Researcher: Let's start with the two sequences. The target is a DUF1488 family protein from Ancylobacter, and the binder is an 88-residue minibinder.
Target sequence: MSDHHAGRGPDDMLQRRAVRFGVRGPQDIIDCFVSWDALDQLEGGGPAVNTSDRLARFERHRPAIEAAAMAKCRVTDAQPEAILLEASDVKPGTV
Starting binder sequence: MKRKKYSDKELLEIAKKAFKYYVRYQYYGELGLYDSPPVRKAVYYYNKYLEELFDYFPDYDEVYNAFWNSEYNEDRFERLFRRLLRRR

The two are predicted to dock like this:
């Protein structure tokens, strides 16, 4: 496990309705969250049926999710404590 | 009747069970197997034990952080969770 996702998920957080993941920031790994709604929008189908399905969706869209997190990080001045991606931060699924 | 009053020792035991399933599903996920029976079972039990813990910890993020910051190390997880028990 050397991708520096170490301890960095993806972790499906039912109480926050989001998946937590990490991206490499300028100084350290930045905590990131992508909402369930954002994941469902990326996938383009109905809601994920369980955590396993949702994590598989995260893996399918990981490049886009990480790119969106990095883009949002760039518009935030100091390295943020956390990045939260909502549905508005990701492109709709087109398939 | 589903609700129980757990001691700190019992809560640690529940947390260690949740941690075992957390590590298990993260391992299979690293292999690209999130949509598989072992992962579905592991995430089910992880979430089940987490729900039991959340009845005793008002700050859900602190519980999630114990798992996140453990970096899959059981000794580190236990130290983080014991700290959480002392602060609640």
């Amino acid at each position: 496990m050397s991708d520096h996702h170490a301890g960095r998920g993806p972790d499906d957080m039912l109480q926050r309705r989001a998946v937590r993941f990490g991206v490499r920031g300028p100084q350290d790994i930045i905590d990131c969250f992508v909402s369930w709604d954002a994941l469902d929008q990326l996938e383009g189908g109905g809601p994920a049926v369980n955590t396993s399905d949702r994590l598989a969706r995260f893996e399918r869209h990981r490049p886009a999710i990480e790119a969106a997190a990095m883009a949002k990080c760039r518009v935030t001045d100091a390295q943020p404590e956390a990045i939260l991606l909502e549905a508005s931060d990701v492109k709709p699924g087109t398939v | 009747m589903k609700r129980k009053k757990y001691s700190d020792k019992e809560l640690l035991e529940i947390a260690k069970k949740a941690f075992k399933y957390y590590v298990r599903y993260q391992y299979y996920g690293e292999l690209g197997l999130y949509d598989s029976p072992p992962v579905r079972k592991a995430v089910y039990y992880y979430n089940k034990y987490l729900e039991e813990l959340f009845d005793y910890f008002p700050d859900y993020d602190e519980v999630y952080n114990a798992f996140w910051n453990s970096e899959y190390n059981e000794d580190r997880f236990e130290r983080l969770f014991r700290r959480l028990l002392r602060r609640r």
Where on the target does the binder sit?

Modeller: On a mixed surface. The target offers strand residues D11, D12, M13, R20, F21, G22 and D31, loop residues G7 to P10 and L14 to R16, and a helix face running from T51 to E59. In the starting model, the binder's helix 3 covers the strands and loops with Y60, D61, Y64, N65 and W68. Helix 2 brings V43 to T51, and Y34, in a binder loop, packs near L55 and E59. The poses and the binding effects are all calculated; plausible or not, none has been tested, and whether any design binds is unknown.

Researcher: When you have a moment, how does the Y60F/Y64F variant, with both substitutions in helix 3, compare with the starting design in affinity for the target?

Modeller: It is predicted to fall far short, so the starting design remains the working design. Y60 packs on target Q15. Y64 packs on M13 and Q15, and its side chain hydrogen-bonds to the backbone of L14 and Q15. The variant has no reliably placed interface to compare. Phenylalanine keeps the ring but loses the hydroxyl, so losing Y64's hydrogen bonds may be costly, though the pair isn't separated.

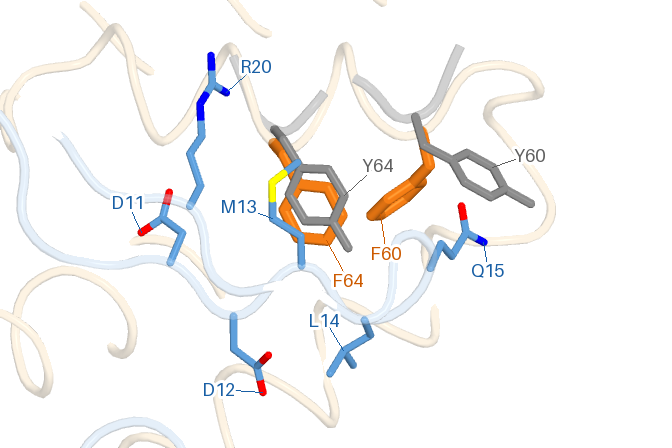
Y60F and Y64F near target residues D11, D12, M13, L14, Q15 and R20, with the old side chains gray, the new ones orange and the target blue. Here and below, any dashes link polar atoms that lie close in one sampled model; a bond that most other predictions lack is treated as absent in the text.

Researcher: Evaluate Y25F/W68Y, one substitution in helix 1 and one in helix 3: better binder, worse binder, or equivalent?

Modeller: Worse binder, by a large predicted margin; the working design is unchanged. Y25 hydrogen-bonds to D11 and packs on L55. W68 packs on R8, D11, R20 and F21 and hydrogen-bonds to D31. The model can't settle on a pose for the variant. Tyrosine is smaller than tryptophan and may fill this site less well, but Y25F could contribute too.

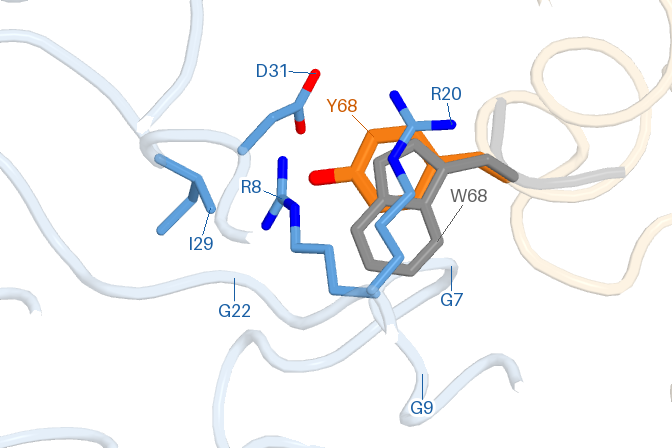
W68Y laid onto the earlier design's pose, with target residues G7, R8, G9, R20, G22, I29 and D31.

Researcher: Is the Q26S/V43I variant, changed in helices 1 and 2, a stronger binder than the working design?

Modeller: Yes, predicted stronger, and it becomes the working design. Q26 gives up its packing on G9 and its hydrogen bond to the backbone of P10, and S26 makes no lasting contact. At 43, valine packs on T51, while the larger isoleucine reaches both T51 and S52. That extra greasy surface may outweigh the loss at 26. Elsewhere, Y22 replaces Y25 as a hydrogen-bonding partner of D11, and E51 now packs on L14.

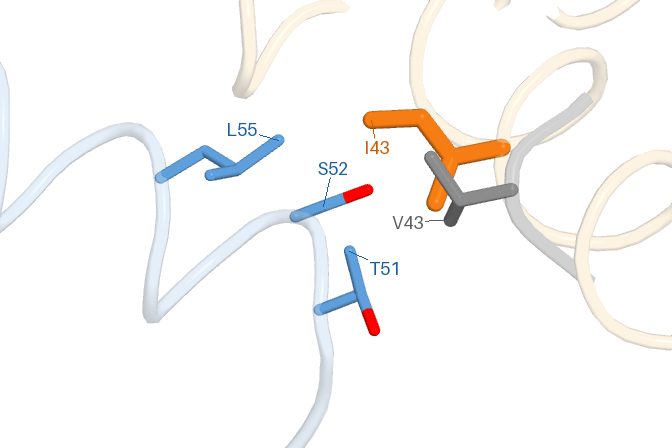
V43I beside target residues T51, S52 and L55.

Researcher: How does the I43V/Y72G variant compare with the working design in affinity? Y72 is in the binder's C-terminal loop.

Modeller: It is predicted to fall short, so I43 and Y72 stay. V43 keeps T51 but loses S52. Y72 packs on G7 and hydrogen-bonds to the backbone of G9; G72 only grazes G7. Both changes remove side-chain surface, which may explain the drop, but their shares can't be told apart. New hydrogen bonds from Y25 and Y46 to D11 don't rescue it.

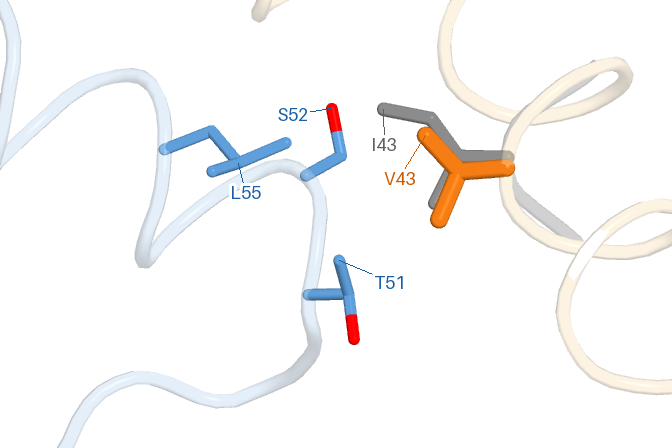
I43V beside target residues T51, S52 and L55.

Researcher: Evaluate V39A/N65Y, in helices 2 and 3: better, worse, or equivalent?

Modeller: Worse, with a large predicted loss, and the working design stands. V39 makes only slight contact with S52, whereas N65 hydrogen-bonds to R20. With the variant's pose uncertain, there are no new contacts to trust. Tyrosine is much bulkier than asparagine and may not fit at 65, though V39A is also in play.

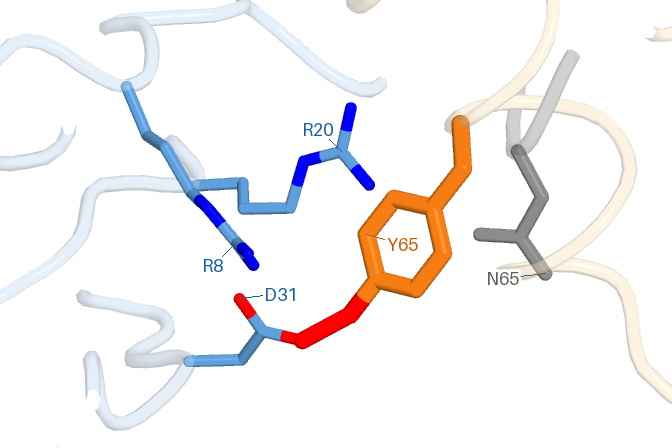
N65Y near target residues R8, R20 and D31.

Researcher: Is the I43F/N65P variant a stronger binder than the working design?

Modeller: No, it is predicted to be far weaker, and nothing carries forward. I43 packs on T51 and S52, and N65 hydrogen-bonds to R20, but the variant yields no dependable pose. Proline can't offer N65's polar amide and tends to disturb helices, so it is a reasonable suspect. The test doesn't clear phenylalanine at 43.

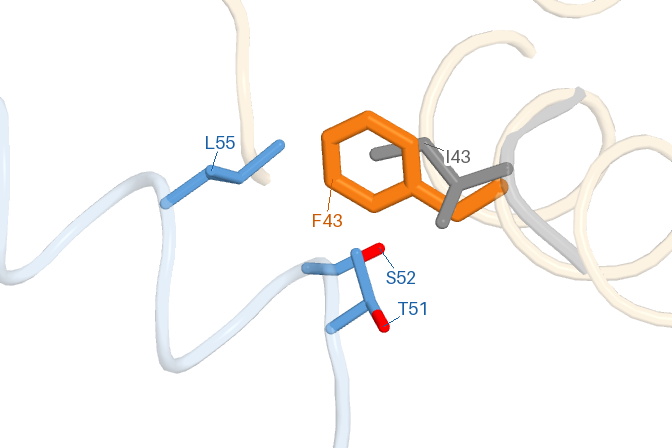
I43F laid onto the earlier design's pose, with target residues T51, S52 and L55.

Researcher: How does E51Y/Y60F, spanning helices 2 and 3, compare with the working design in affinity?

Modeller: It is predicted to be far worse, so both original residues stay. E51 packs on L14 and Y60 on Q15. Again the variant can't be placed with confidence. Y60 has no recorded hydrogen bond to the target, so the known contacts don't explain so large a loss.

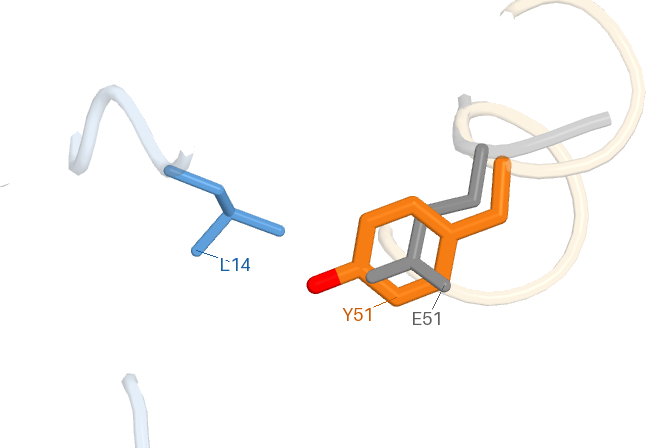
E51Y laid onto the earlier design's pose, with target residue L14.

Researcher: Evaluate D55E/N69Y, in helices 2 and 3: better, worse, or equivalent?

Modeller: Better, by prediction, and both substitutions enter the working design. Residue 55 makes no steady target contact before or after. N69 only brushes R8, while Y69 packs on it and hydrogen-bonds to D31. Tyrosine's larger ring and its hydroxyl probably suit this polar, charged patch. Y25 and Y46 also gain hydrogen bonds to D11, while Y22 lets go of D11 and E51 of L14.

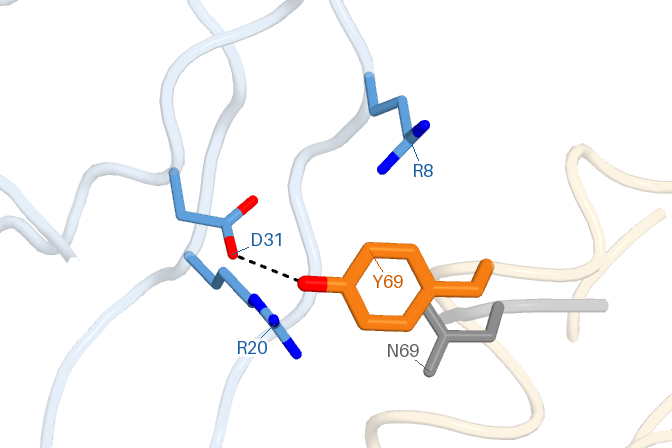
N69Y near target residues R8, R20 and D31.

Researcher: Is the S26Q/D35G variant, changed in helix 1 and the loop after it, a stronger binder than the working design?

Modeller: No, the prediction is roughly equivalent, so S26 and D35 stay. Q26 packs on G9 and hydrogen-bonds to the backbone of G9 and P10, where S26 has no steady contact. D35's faint touch on S52 disappears. W68 also loses its packing on G9, which may offset some of the gain.

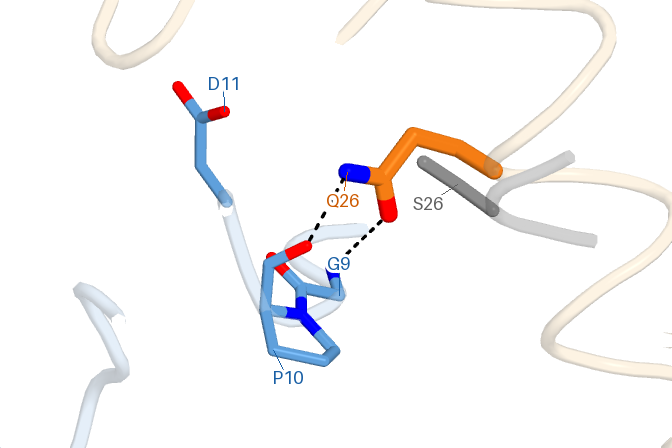
S26Q near target residues G9, P10 and D11.

Researcher: How does Y22K/F54K/Y72A, spread over helix 1, helix 2 and the C-terminal loop, compare in affinity?

Modeller: It is predicted to be worse, and the working design is kept. Y22 barely meets D11, whereas K22 forms a salt bridge with it and hydrogen-bonds to the backbone of P10. Against that, K54 loses F54's light contact with Q15, A72 makes only slight contact with G7, and Y25 loses its hydrogen bond to D11. The new charge pairing may not repay the lost aromatic surface.

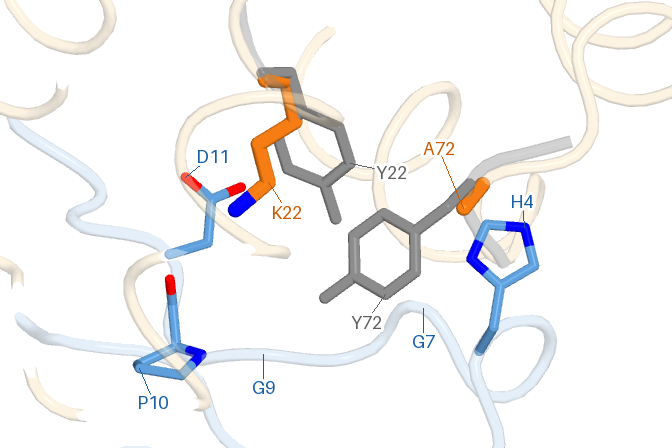
Y22K and Y72A near target residues H4, G7, G9, P10 and D11.

Researcher: Evaluate R40D/Y60P, in helices 2 and 3: better, worse, or equivalent?

Modeller: Worse, with a large predicted drop; neither substitution is kept. R40 packs on S52, and D40 hydrogen-bonds to it instead. P60 still packs on Q15, as Y60 does. Y25 loses its hydrogen bond to D11 and W68 its packing on G9. Reversing the charge at 40 may hurt, but these contacts don't account for the size of the loss.

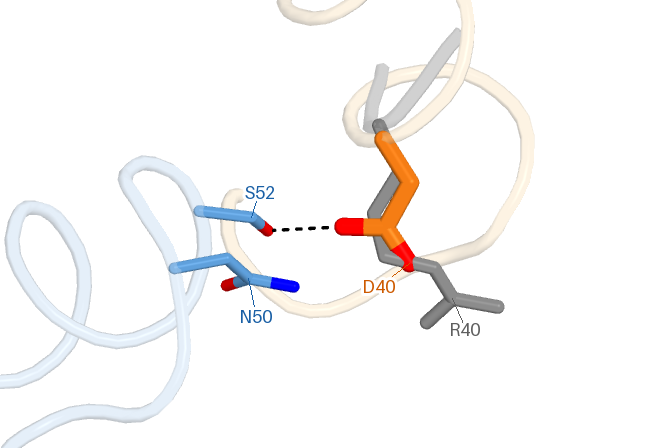
R40D near target residues N50 and S52.

Researcher: Is Y60P/E71G, which keeps R40 and changes helix 3 and the C-terminal loop, a stronger binder than the working design?

Modeller: No, it is predicted to be about equivalent, so the working design stays put. P60 again packs on Q15. E71 forms a salt bridge with R8 that G71 can't make, while E51 gains packing on L14. Y60P therefore looks tolerable here, which shifts suspicion for the previous loss toward R40D, unless E71G is compensating.

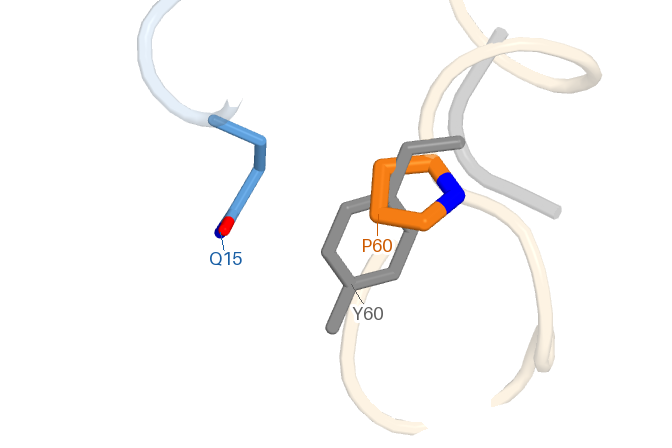
Y60P beside target residue Q15.

Researcher: How does W68A/Y72Q, in helix 3 and the C-terminal loop, compare with the working design in affinity?

Modeller: It is predicted to fall far short, and W68 and Y72 remain. W68 packs on R8, G9, D11, R20, F21 and G22 and hydrogen-bonds to D31; Y72 only skims G9. The variant has no trustworthy pose. Alanine removes nearly all of tryptophan's surface, the likelier cause, though Y72Q isn't tested alone.

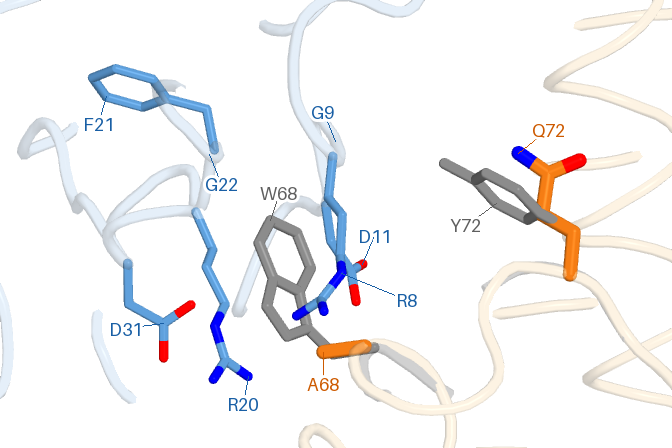
W68A and Y72Q laid onto the earlier design's pose, with target residues R8, G9, D11, R20, F21, G22 and D31.

Researcher: Evaluate Y25K/D35G/I43W, in helix 1, a loop and helix 2: better, worse, or equivalent?

Modeller: Better, by prediction, and all three substitutions join the working design. K25 gives up Y25's hydrogen bond to D11 and packing on L55, keeping only light contact with P10 and D11. G35, like D35, just grazes S52. I43 packs on T51, S52 and L55; W43 packs on D11, D12, T51 and L55. The broad aromatic surface at 43 is a plausible source of the gain, but the three aren't separated. Y34 also gains a hydrogen bond to E59.

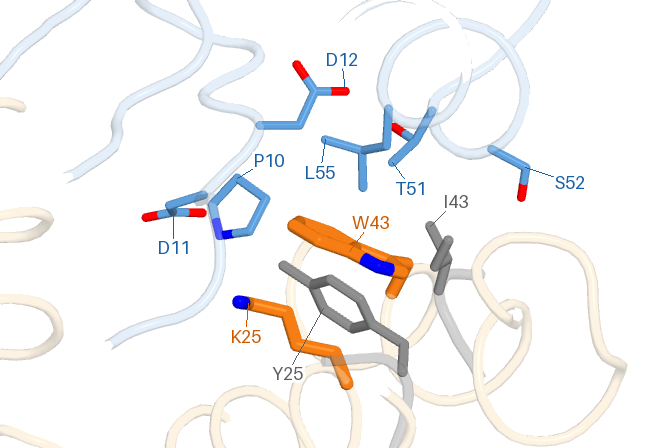
I43W and Y25K near target residues P10, D11, D12, T51, S52 and L55.

Researcher: Is R3K/V39F/E71G, with changes near both ends and in helix 2, a stronger binder than the working design?

Modeller: No, it is predicted to be about equivalent, so none is adopted. Residue 3 has no steady contact either way. F39 packs on T51, where V39 has no lasting contact, and E71's slight touch on R8 is lost. Meanwhile W43 loses its packing on D11 and L55, even as K25 forms a salt bridge with D11. The larger ring at 39 may simply trade one contact for another.

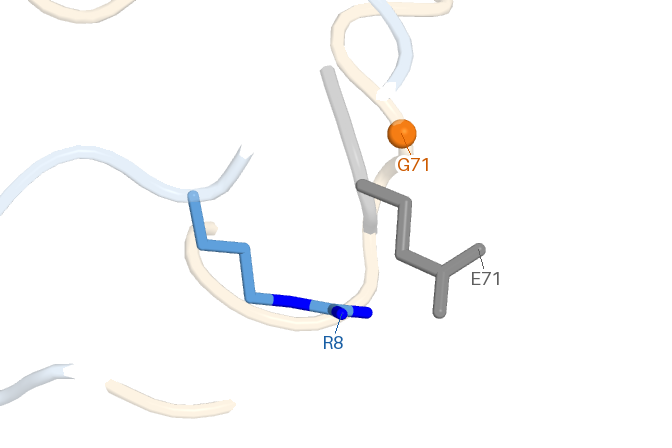
E71G near target residue R8.

Researcher: How does S26Q/E51M, in helices 1 and 2, compare with the working design in affinity?

Modeller: The prediction is a close match, so S26 and E51 stay. Q26 packs on G9 and hydrogen-bonds to its backbone, and M51 packs on Q15; neither original residue has a steady contact. But Y46 loses its contacts with D11, and Y69 its hydrogen bond to R20. Those losses may cancel the gains.

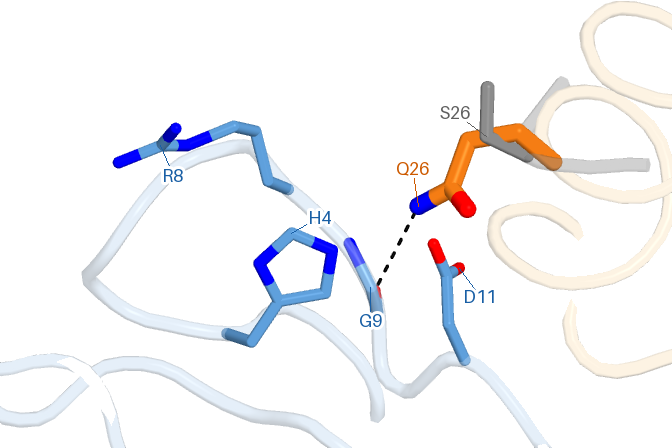
S26Q near target residues H4, R8, G9 and D11.

Researcher: Evaluate E71V/Y72V, both in the C-terminal loop: better, worse, or equivalent?

Modeller: Worse, by prediction, and the working design is unchanged. Residue 71 just touches R8 before and after. Y72 packs on R8 and hydrogen-bonds to the backbone of G9, and V72 keeps neither contact. Valine lacks both the ring and the hydroxyl, a likely reason for the drop. Y46 also loses D11, while Y22 and K25 pick it up.

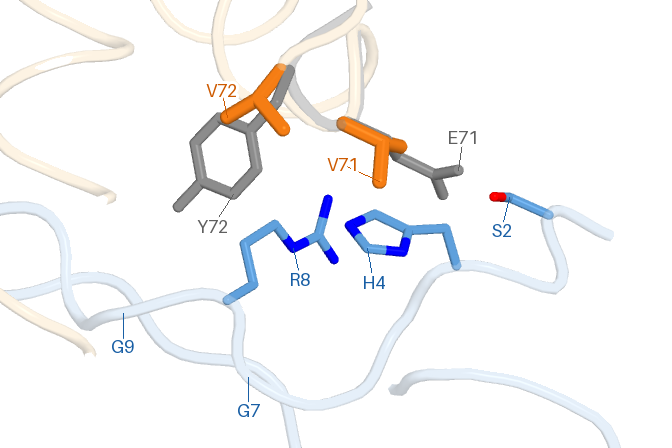
Y72V and E71V near target residues S2, H4, G7, R8 and G9.

Researcher: Which design is the overall best, then?

Modeller: The one carrying Y25K, Q26S, D35G, V43W, D55E and N69Y relative to the start. It is predicted to be a far better binder than the starting design, with a confidently modelled interface.
Final binder sequence: MKRKKYSDKELLEIAKKAFKYYVRKSYYGELGLYGSPPVRKAWYYYNKYLEELFEYFPDYDEVYNAFWYSEYNEDRFERLFRRLLRRR

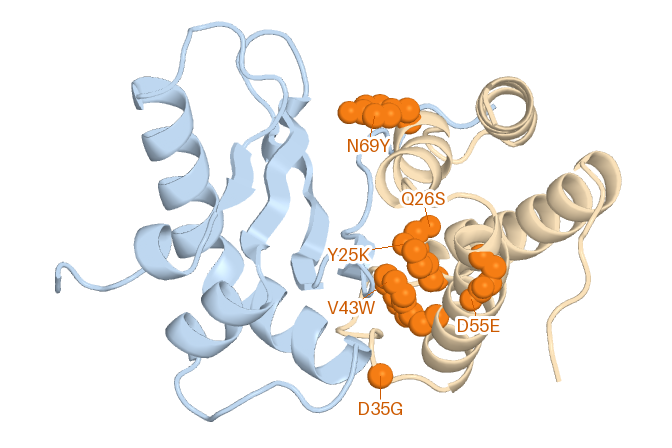
The whole final complex, with the target pale blue, the binder pale orange and the side chains that differ from the start shown as orange spheres.

Researcher: So what does this target want from a binder?

Modeller: The predictions favor an aromatic helix 3 over the strands and loops. W68 is the centrepiece: tyrosine and alanine both coincide with large losses, though each came with a second substitution. Y64 should probably keep its hydroxyl for the L14 and Q15 backbone, and Y69 suits R20 and D31. N65 is best left small and polar to meet R20, since tyrosine and proline both appear in failed variants. D61 offers a negative charge to R16.

On helix 2, position 43 favors size: isoleucine and then tryptophan arrive with gains, and a return to valine with a loss. Phenylalanine remains unresolved, because it was tried only alongside N65P. In the C-terminal loop, keep Y72 for R8 and the G9 backbone; glycine, alanine, glutamine and valine all come with losses, always in combination.

Positions 26 and 71 look forgiving. Position 60 is unclear: proline is tolerated in one pairing, yet phenylalanine appears only in poor variants. Avoid shrinking the aromatic anchors, and be wary of an acidic residue at 40. Don't count contacts alone, either: Q26 adds them twice with no predicted gain.